Editing a minibinder against a Streptomyces STAS domain-containing protein

The target was a STAS domain-containing protein from an unclassified Streptomyces, or possibly one domain of it: MLELVERNGGVVTASLPVDVDFHTGPAIRSAGEALLTDDCRVLILDASSVECLDSSGITVILGFWRRLEATGGTLILATPDEHVQARLVMLGLDTVLSVTDSVTEARVMAHRAARADTPGARLHALPGTADTEAEAG

The starting binder was: PEEKLRRIKRLLERLRNNPDVREAAEELIEILEELRDEIPSAKKLFSLMIRLARKALRTKNPEVRRELIDMLFNILNFVMEIYEEEKEEDSD

In silico complex, binder last:
């Protein structure tokens, strides 16, 4: 089953089950629909446990990607397993999805992107060019 | 674009049954390129299908080729759903 791992701001991390295929696809789709609220900007899918990934399962992932793209979001697929990576590259998914070697890398990428979009970061910038935070200069 | 989507489906059925047909893969790529221009909301998916079709044409491993063709078929079904949804929205 697709399991929620963490929700932090607009970034959701969820883990994929061992099998992501024709049999599990409908349940994964339903669970993902529940996780993908309108305020989700980035979905990180942790594929570290995945052993079976067929074209039906990949289509479910593409469905999540399409929903995120419609609202300006993105999907990051994190997979440390070389077999899963090789299948993703063979199937060209790396040209559509963001693929990383680890959830840690995916989280860094996601949070950097979310921070850059935050208007509040611009609001506390003081007028002028001088940086007054470090008085020691 | 409906006729082209049906032709793509027919070409994929041929490739699934006889994955060693180079000419069918080349025709598939040409039609996919046309559809990519005609259905911009699925542009990235058509680009993926083109890459998969080119890989299917180049690979000598029949198991890999079969997997690529299966993926193409599943992406086509997904793209057809997107196209039908957008036709309904544009009908307003």
């Amino acid at each position: 089953m697709l399991e929620l791992v963490e929700r932090n701001g607009g970034v959701v991390t969820a883990s994929l089950p061992v099998d992501v295929d024709f049999h599990t696809g409908p349940a994964i789709r339903s669970a993902g629909e529940a996780l993908l609220t309108d305020d989700c900007r980035v979905l990180i899918l942790d594929a570290s446990s995945v052993e079976c990934l067929d074209s039906s399962g990949i289509t479910v992932i593409l469905g999540f990607w399409r929903r995120l793209e419609a609202t300006g979001g993105t999907l990051i697929l994190a997979t440390p397993d070389e077999h899963v990576q090789a299948r993703l590259v063979m199937l060209g998914l790396d040209t559509v999805l963001s693929v990383t070697d680890s959830v840690t890398e995916a989280r860094v990428m996601a949070h950097r992107a979310a921070r850059a979009d935050t208007p509040g970061a611009r609001l506390h910038a003081l007028p002028g060019t001088a940086d007054t935070e470090a008085e020691a200069g | 674009p409906e006729e082209k989507l049906r032709r793509i489906k027919r070409l994929l059925e041929r490739l699934r049954n006889n994955p060693d047909v180079r000419e069918a893969a080349e025709e598939l790529i040409e039609i996919l390129e046309e559809l990519r221009d005609e259905i911009p909301s699925a542009k990235k998916l058509f680009s993926l299908m083109i890459r998969l079709a080119r890989k299917a044409l180049r690979t000598k491993n029949p198991e890999v080729r079969r997997e690529l063709i299966d993926m193409l078929f599943n992406i086509l079904n997904f793209v057809m759903e997107i196209y039908e949804e957008e036709k309904e929205e544009d009908s307003d």

Every structure and change in binding described here was predicted by a computer model, and none was measured.

1. The first round, L48F+L52H+K55L+E67K, was predicted to be severely damaging relative to the starting design. No reliable bound arrangement emerged. The edits replaced binder residues that had met the target around V89 to G92, and reversed the charge facing target R87, so several causes were plausible.

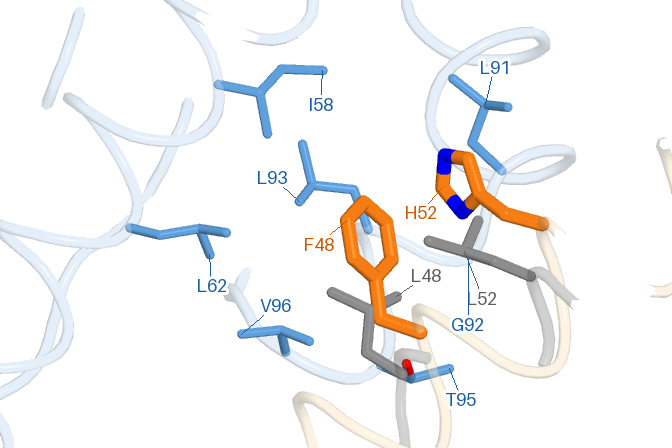
Binder edits L48F+L52H near target L91, G92 and V96, with old side chains in gray, new ones in orange and target residues in blue. These views use one predicted model apiece and draw its polar contacts as dashes; some don't hold up in repeat predictions, and the text doesn't count them.

2. L48F+R51P+F78M+E85Y was expected to hurt. Binder F48 reached more of the target's hydrophobic surface, but position 51 lost target T95, and M78 gave up target G63 and R66. Proline, which lacks a backbone hydrogen-bond donor, may also have disturbed the binder's third helix.

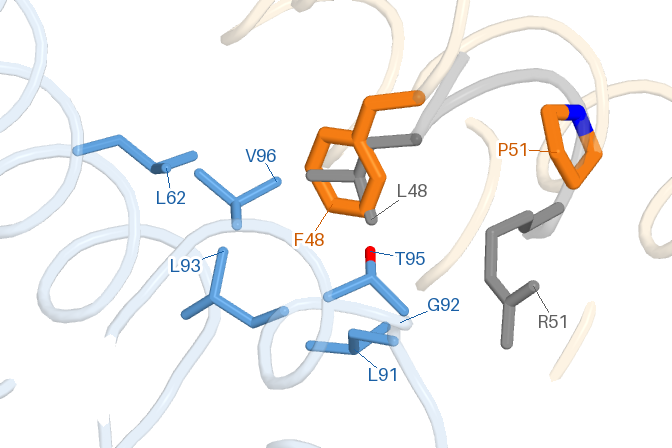
Binder edits L48F+R51P beside target L62, L91, T95 and V96.

3. Next came K44L+N74L, predicted to be damaging. Binder K44 had rested against target W65 and formed a salt bridge with E69, while binder N74, on the fourth helix, had hydrogen-bonded to target S55. Leucine could supply neither polar interaction, which probably contributed to the loss.

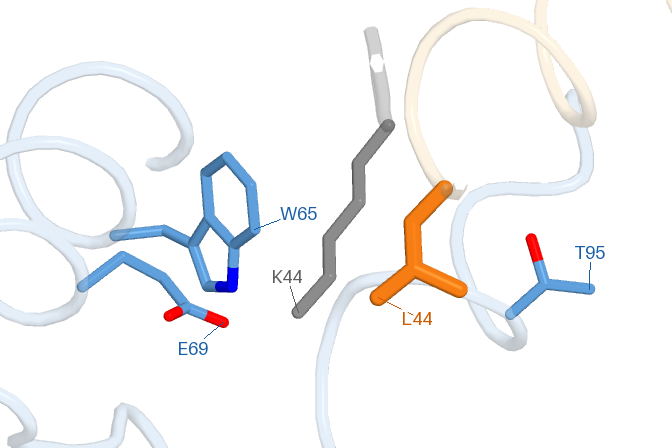
Binder edit K44L with target W65, E69 and T95.

4. L45F+L48F+E67D+E85Y was expected to hurt badly. The model could not place this binder with confidence. Larger rings facing target W65 and G92, or a shorter acid facing target R87, might have fitted poorly, but these possibilities could not be separated.

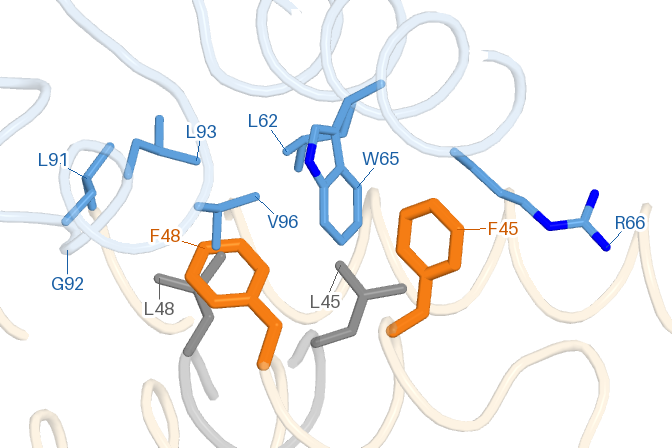
Binder edits L45F+L48F near target L62, W65, G92 and V96.

5. The pair K55W+N74L was predicted to be damaging. Binder W55 lay against target M90 and L91, and binder L74 against target S55 and T59. The original hydrogen bonds, to the target's V89 and M90 backbone and to S55, were gone, and the added hydrophobic contact apparently did not compensate.

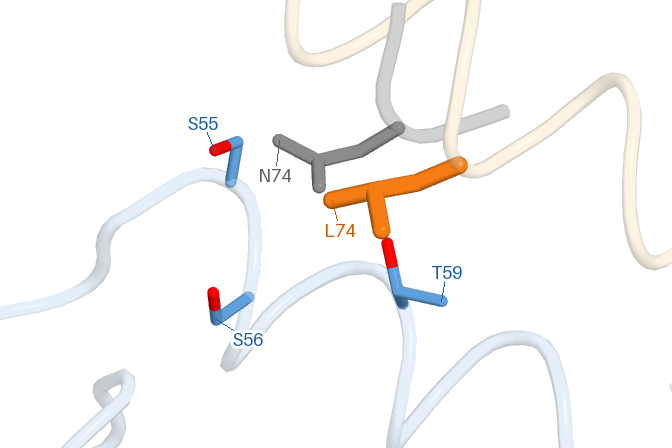
Binder edit N74L beside target S55, S56 and T59.

6. P19E+D37R+K55Q+N74H was predicted to be tolerated, with no real gain, so the starting design remained the running best. Binder positions 19 and 37 made no lasting contact with the target. Binder Q55 kept a hydrogen bond to the backbone of target M90, and H74 traded its predecessor's hydrogen bond for packing across target S55, S56 and T59.

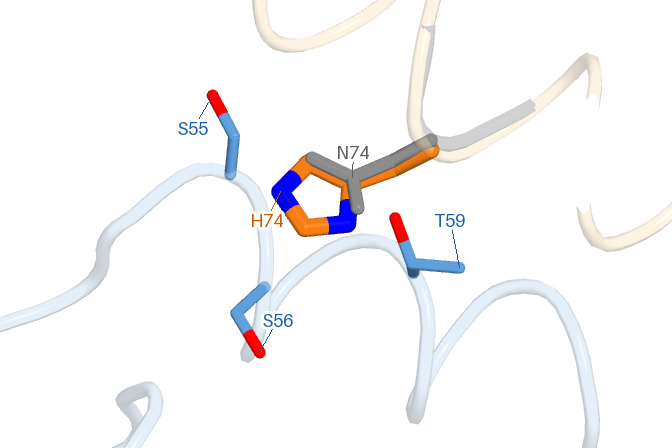
Binder edit N74H near target S55, S56 and T59, with the old binder overlaid on the new pose.

7. L68Y+N74H was expected to help, and both edits entered the running best. On the binder's fourth helix, Y68 extended from target M90 to L91, while H74 covered target S55 and S56. Broader packing by the rings seemingly outweighed binder K55 losing its hydrogen bonds to the target backbone, although neither edit was tested alone.

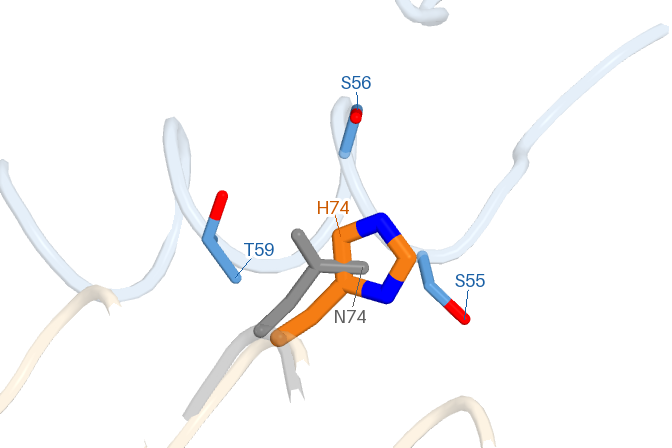
Binder edit N74H with target S55, S56 and T59.

8. Shortening two side chains through L52A+I75V was predicted to be damaging. Binder A52 no longer reached target L91, whereas position 75 only grazed the target before and after. Lost hydrophobic contact at position 52 was the likelier explanation.

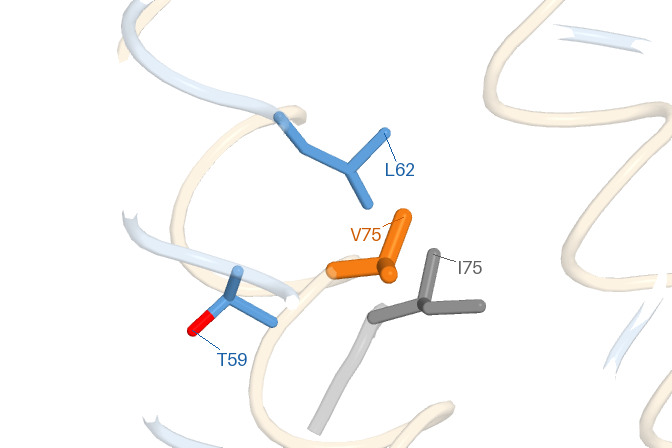
Binder edit I75V near target T59 and L62.

9. A42Y+L52M+E67R+E86L was expected to hurt greatly. Binder M52 still met target L91, and Y42 gained contact with target R66. However, the salt bridges from binder E67 to target R87 and from binder E86 to target R66 disappeared. Removing acids and adding a positive charge probably suited this arginine-bearing surface poorly.

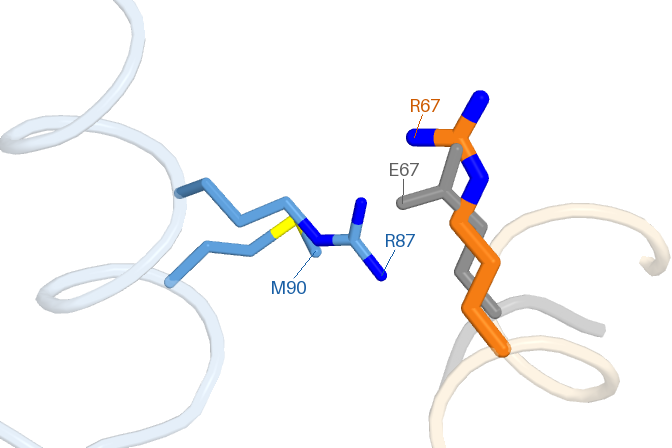
Binder edit E67R beside target R87 and M90.

10. L45Y+L52A was predicted to be highly damaging. Binder Y45 spread from target W65 onto L62 and R66, while binder A52 again lost target L91. The setback exceeded that of round 8, suggesting that tyrosine carried a cost of its own, perhaps from placing a hydroxyl in a largely nonpolar spot.

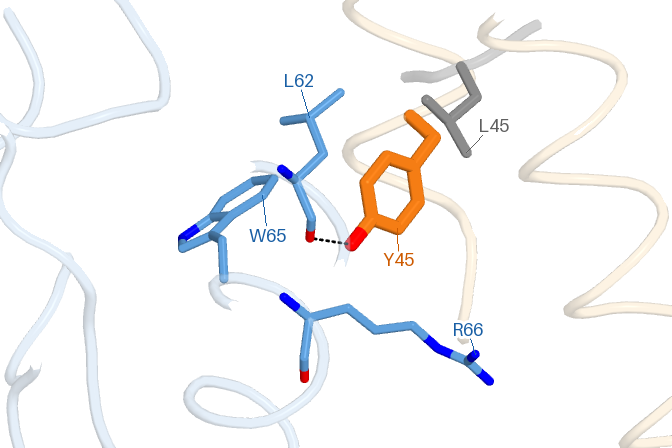
Binder edit L45Y with target L62, W65 and R66.

11. With L52F+D70P, the model expected binding to be badly hurt. It found no dependable pose. Binder L52 had touched target L91, and binder D70 had hydrogen-bonded to target S55. A proline within the fourth helix was an obvious suspect, though the larger ring could also have interfered.

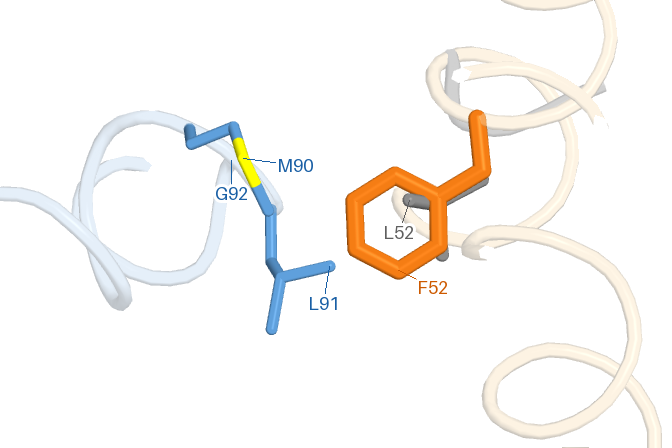
Binder edit L52F near target M90, L91 and G92, with the variant overlaid on the earlier pose.

12. M71A+I82T was predicted to be tolerated, without enough change to be kept. Binder A71 lost target S55 and I58 but held L91, and binder T82 still met target R66. New contacts elsewhere, from binder L45 to target L62 and from binder K55 to the target's M90 backbone, may have offset the loss.

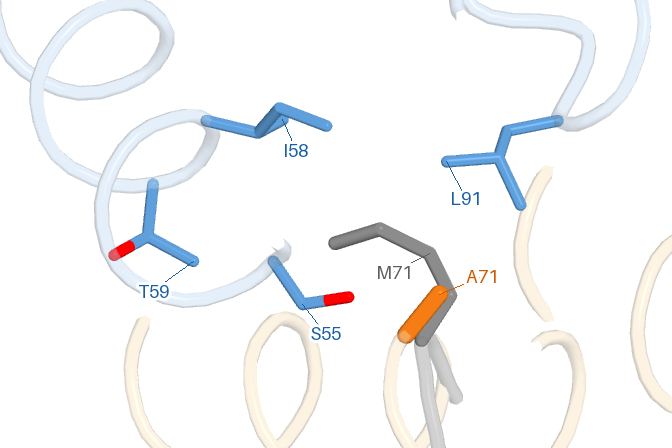
Binder edit M71A among target S55, I58, T59 and L91.

13. R51Y+F78L was predicted to be advantageous and became part of the running best. Binder R51 had leaned on target T95, whereas Y51 lay against target L91 and G92 and hydrogen-bonded to the M90 backbone. Binder L78 kept target L62 and G63 but released R66. Tyrosine's pairing of a flat ring with a hydrogen-bond donor offered a plausible explanation, although its share was not isolated.

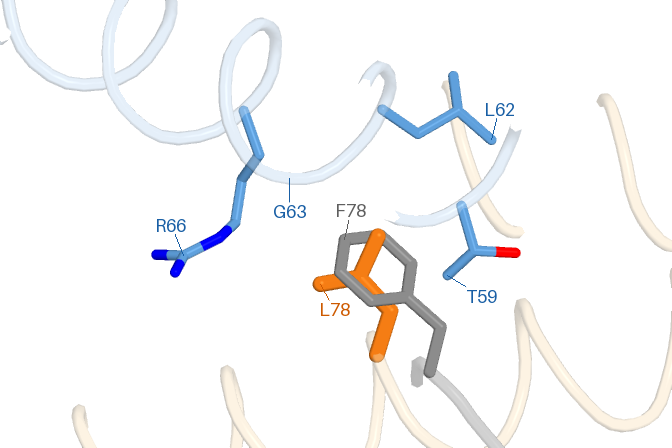
Binder edit F78L with target T59, L62, G63 and R66.

14. V64I+D70S was expected to make little difference and was not carried forward. Binder I64 merely brushed target M90. Binder S70 formed a hydrogen bond to target S55, which the aspartate had only skimmed, yet this brought no clear net benefit.

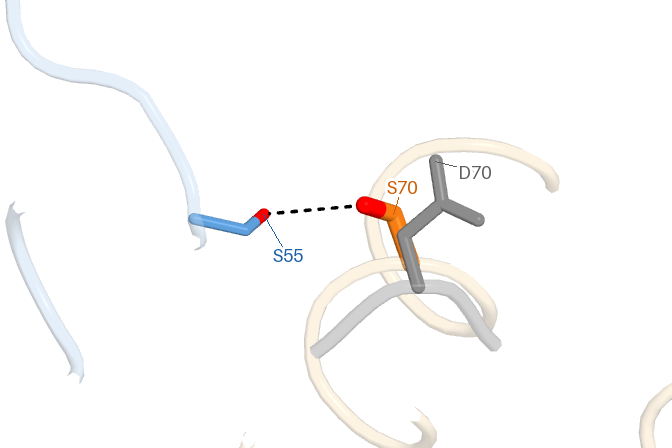
Binder edit D70S beside target S55.

15. L48F+V64I was predicted to be very damaging. Binder F48 gained target L91 and L93, but binder Y51 and L52 both lost target L91, and Y51 also lost its hydrogen bond. Since V64I had been tolerated in round 14, the likely cause was phenylalanine crowding its neighbours off the target.

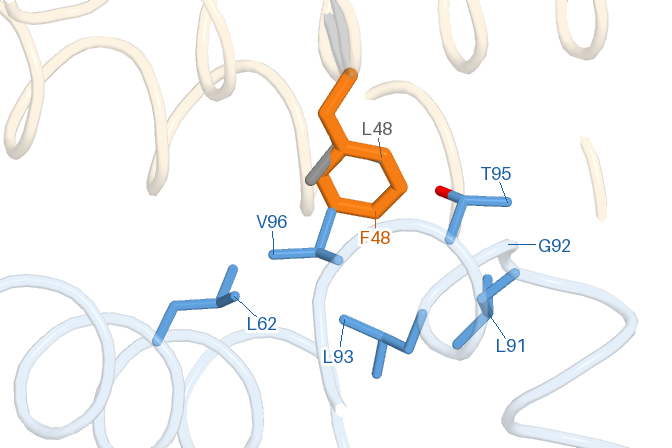
Binder edit L48F near target L91, G92, L93 and V96, with the old binder overlaid on the new pose.

16. E33R+A42E+K43E+L45F was expected to help, and all four edits joined the running best. From a binder loop, E42 formed a salt bridge with target R66, which also exchanged binder E85 for E86 as a partner. Binder F45 extended from target W65 to L62 and R66, while binder R33 and E43 made no persistent contact. Charge pairing and wider nonpolar packing may both have contributed.

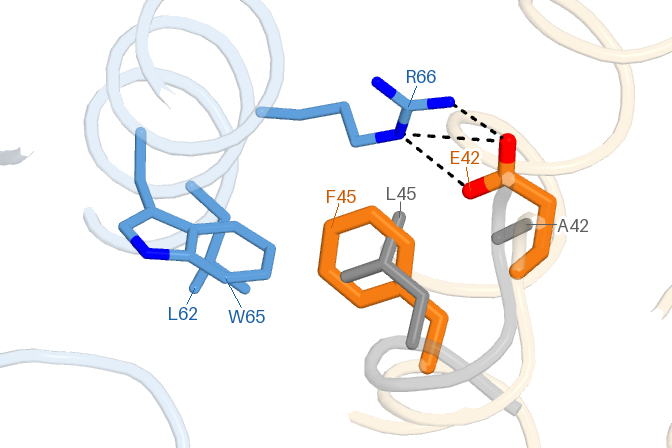
Binder edits A42E+L45F with target L62, W65 and R66.

17. F45Y+Y51K+L52F+D70V was predicted to be severely damaging. No trustworthy complex was obtained, so new contacts could not explain the result. The edits had altered binder residues facing both the target's W65 patch and its M90 to G92 stretch.

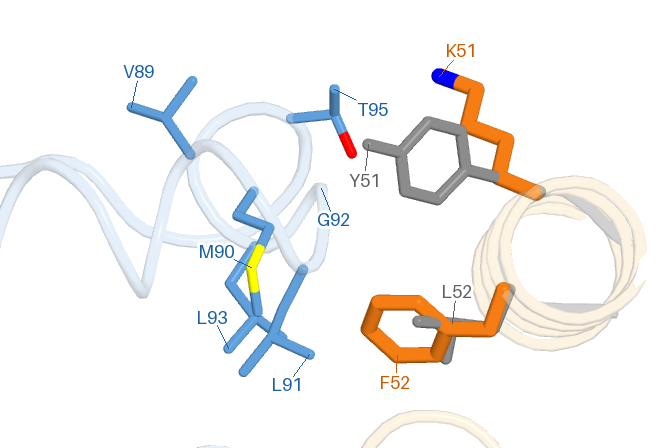
Binder edits Y51K+L52F near target M90, L91 and G92, with the variant overlaid on the earlier pose.

The overall best design came from round 16 and carried E33R+A42E+K43E+L45F+R51Y+L68Y+N74H+F78L. It was predicted to bind far better than the start, with a confidently modelled interface.

Its sequence was: PEEKLRRIKRLLERLRNNPDVREAAEELIEILRELRDEIPSEEKFFSLMIYLARKALRTKNPEVRREYIDMLFHILNLVMEIYEEEKEEDSD

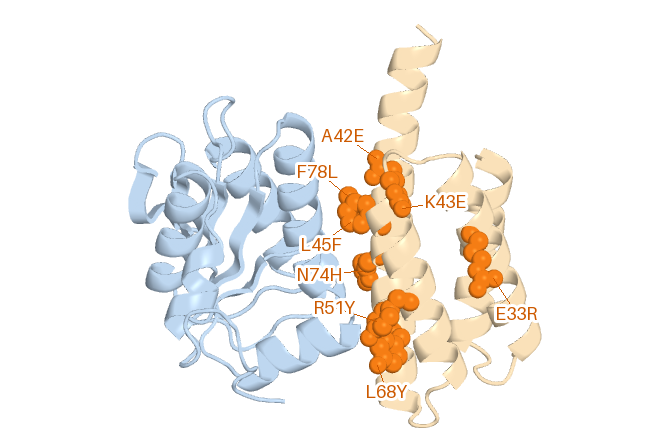
The final complex, with the target in pale blue, the binder in pale orange and side chains that differ from the start as orange spheres.

The predictions favored a binder that covered two neighbouring target patches with well-fitted side chains. Around target M90, L91 and G92, they favored leucines at binder positions 48 and 52 and tyrosines at 51 and 68, with Y51 hydrogen-bonding to the target backbone. Along the target helix from S55 to R66, the preferred design used binder F45, H74 and L78, supported by M71, I75 and I82, although smaller residues were tolerated at 71 and 82. Complementary charges completed the interface: binder E42 and E86 paired with target R66, binder K44 with target E69, and binder E81 with target R29.

The predictions disfavored every variant with phenylalanine at binder position 48, a replacement for L52 or E67, tyrosine at 45, leucine at 74, or a proline introduced into a helix. Because edits always came in groups, these were patterns rather than isolated effects. Overall, the predictions favored keeping acids near the target's arginines and adding bulk only where neighbouring side chains could keep their packing.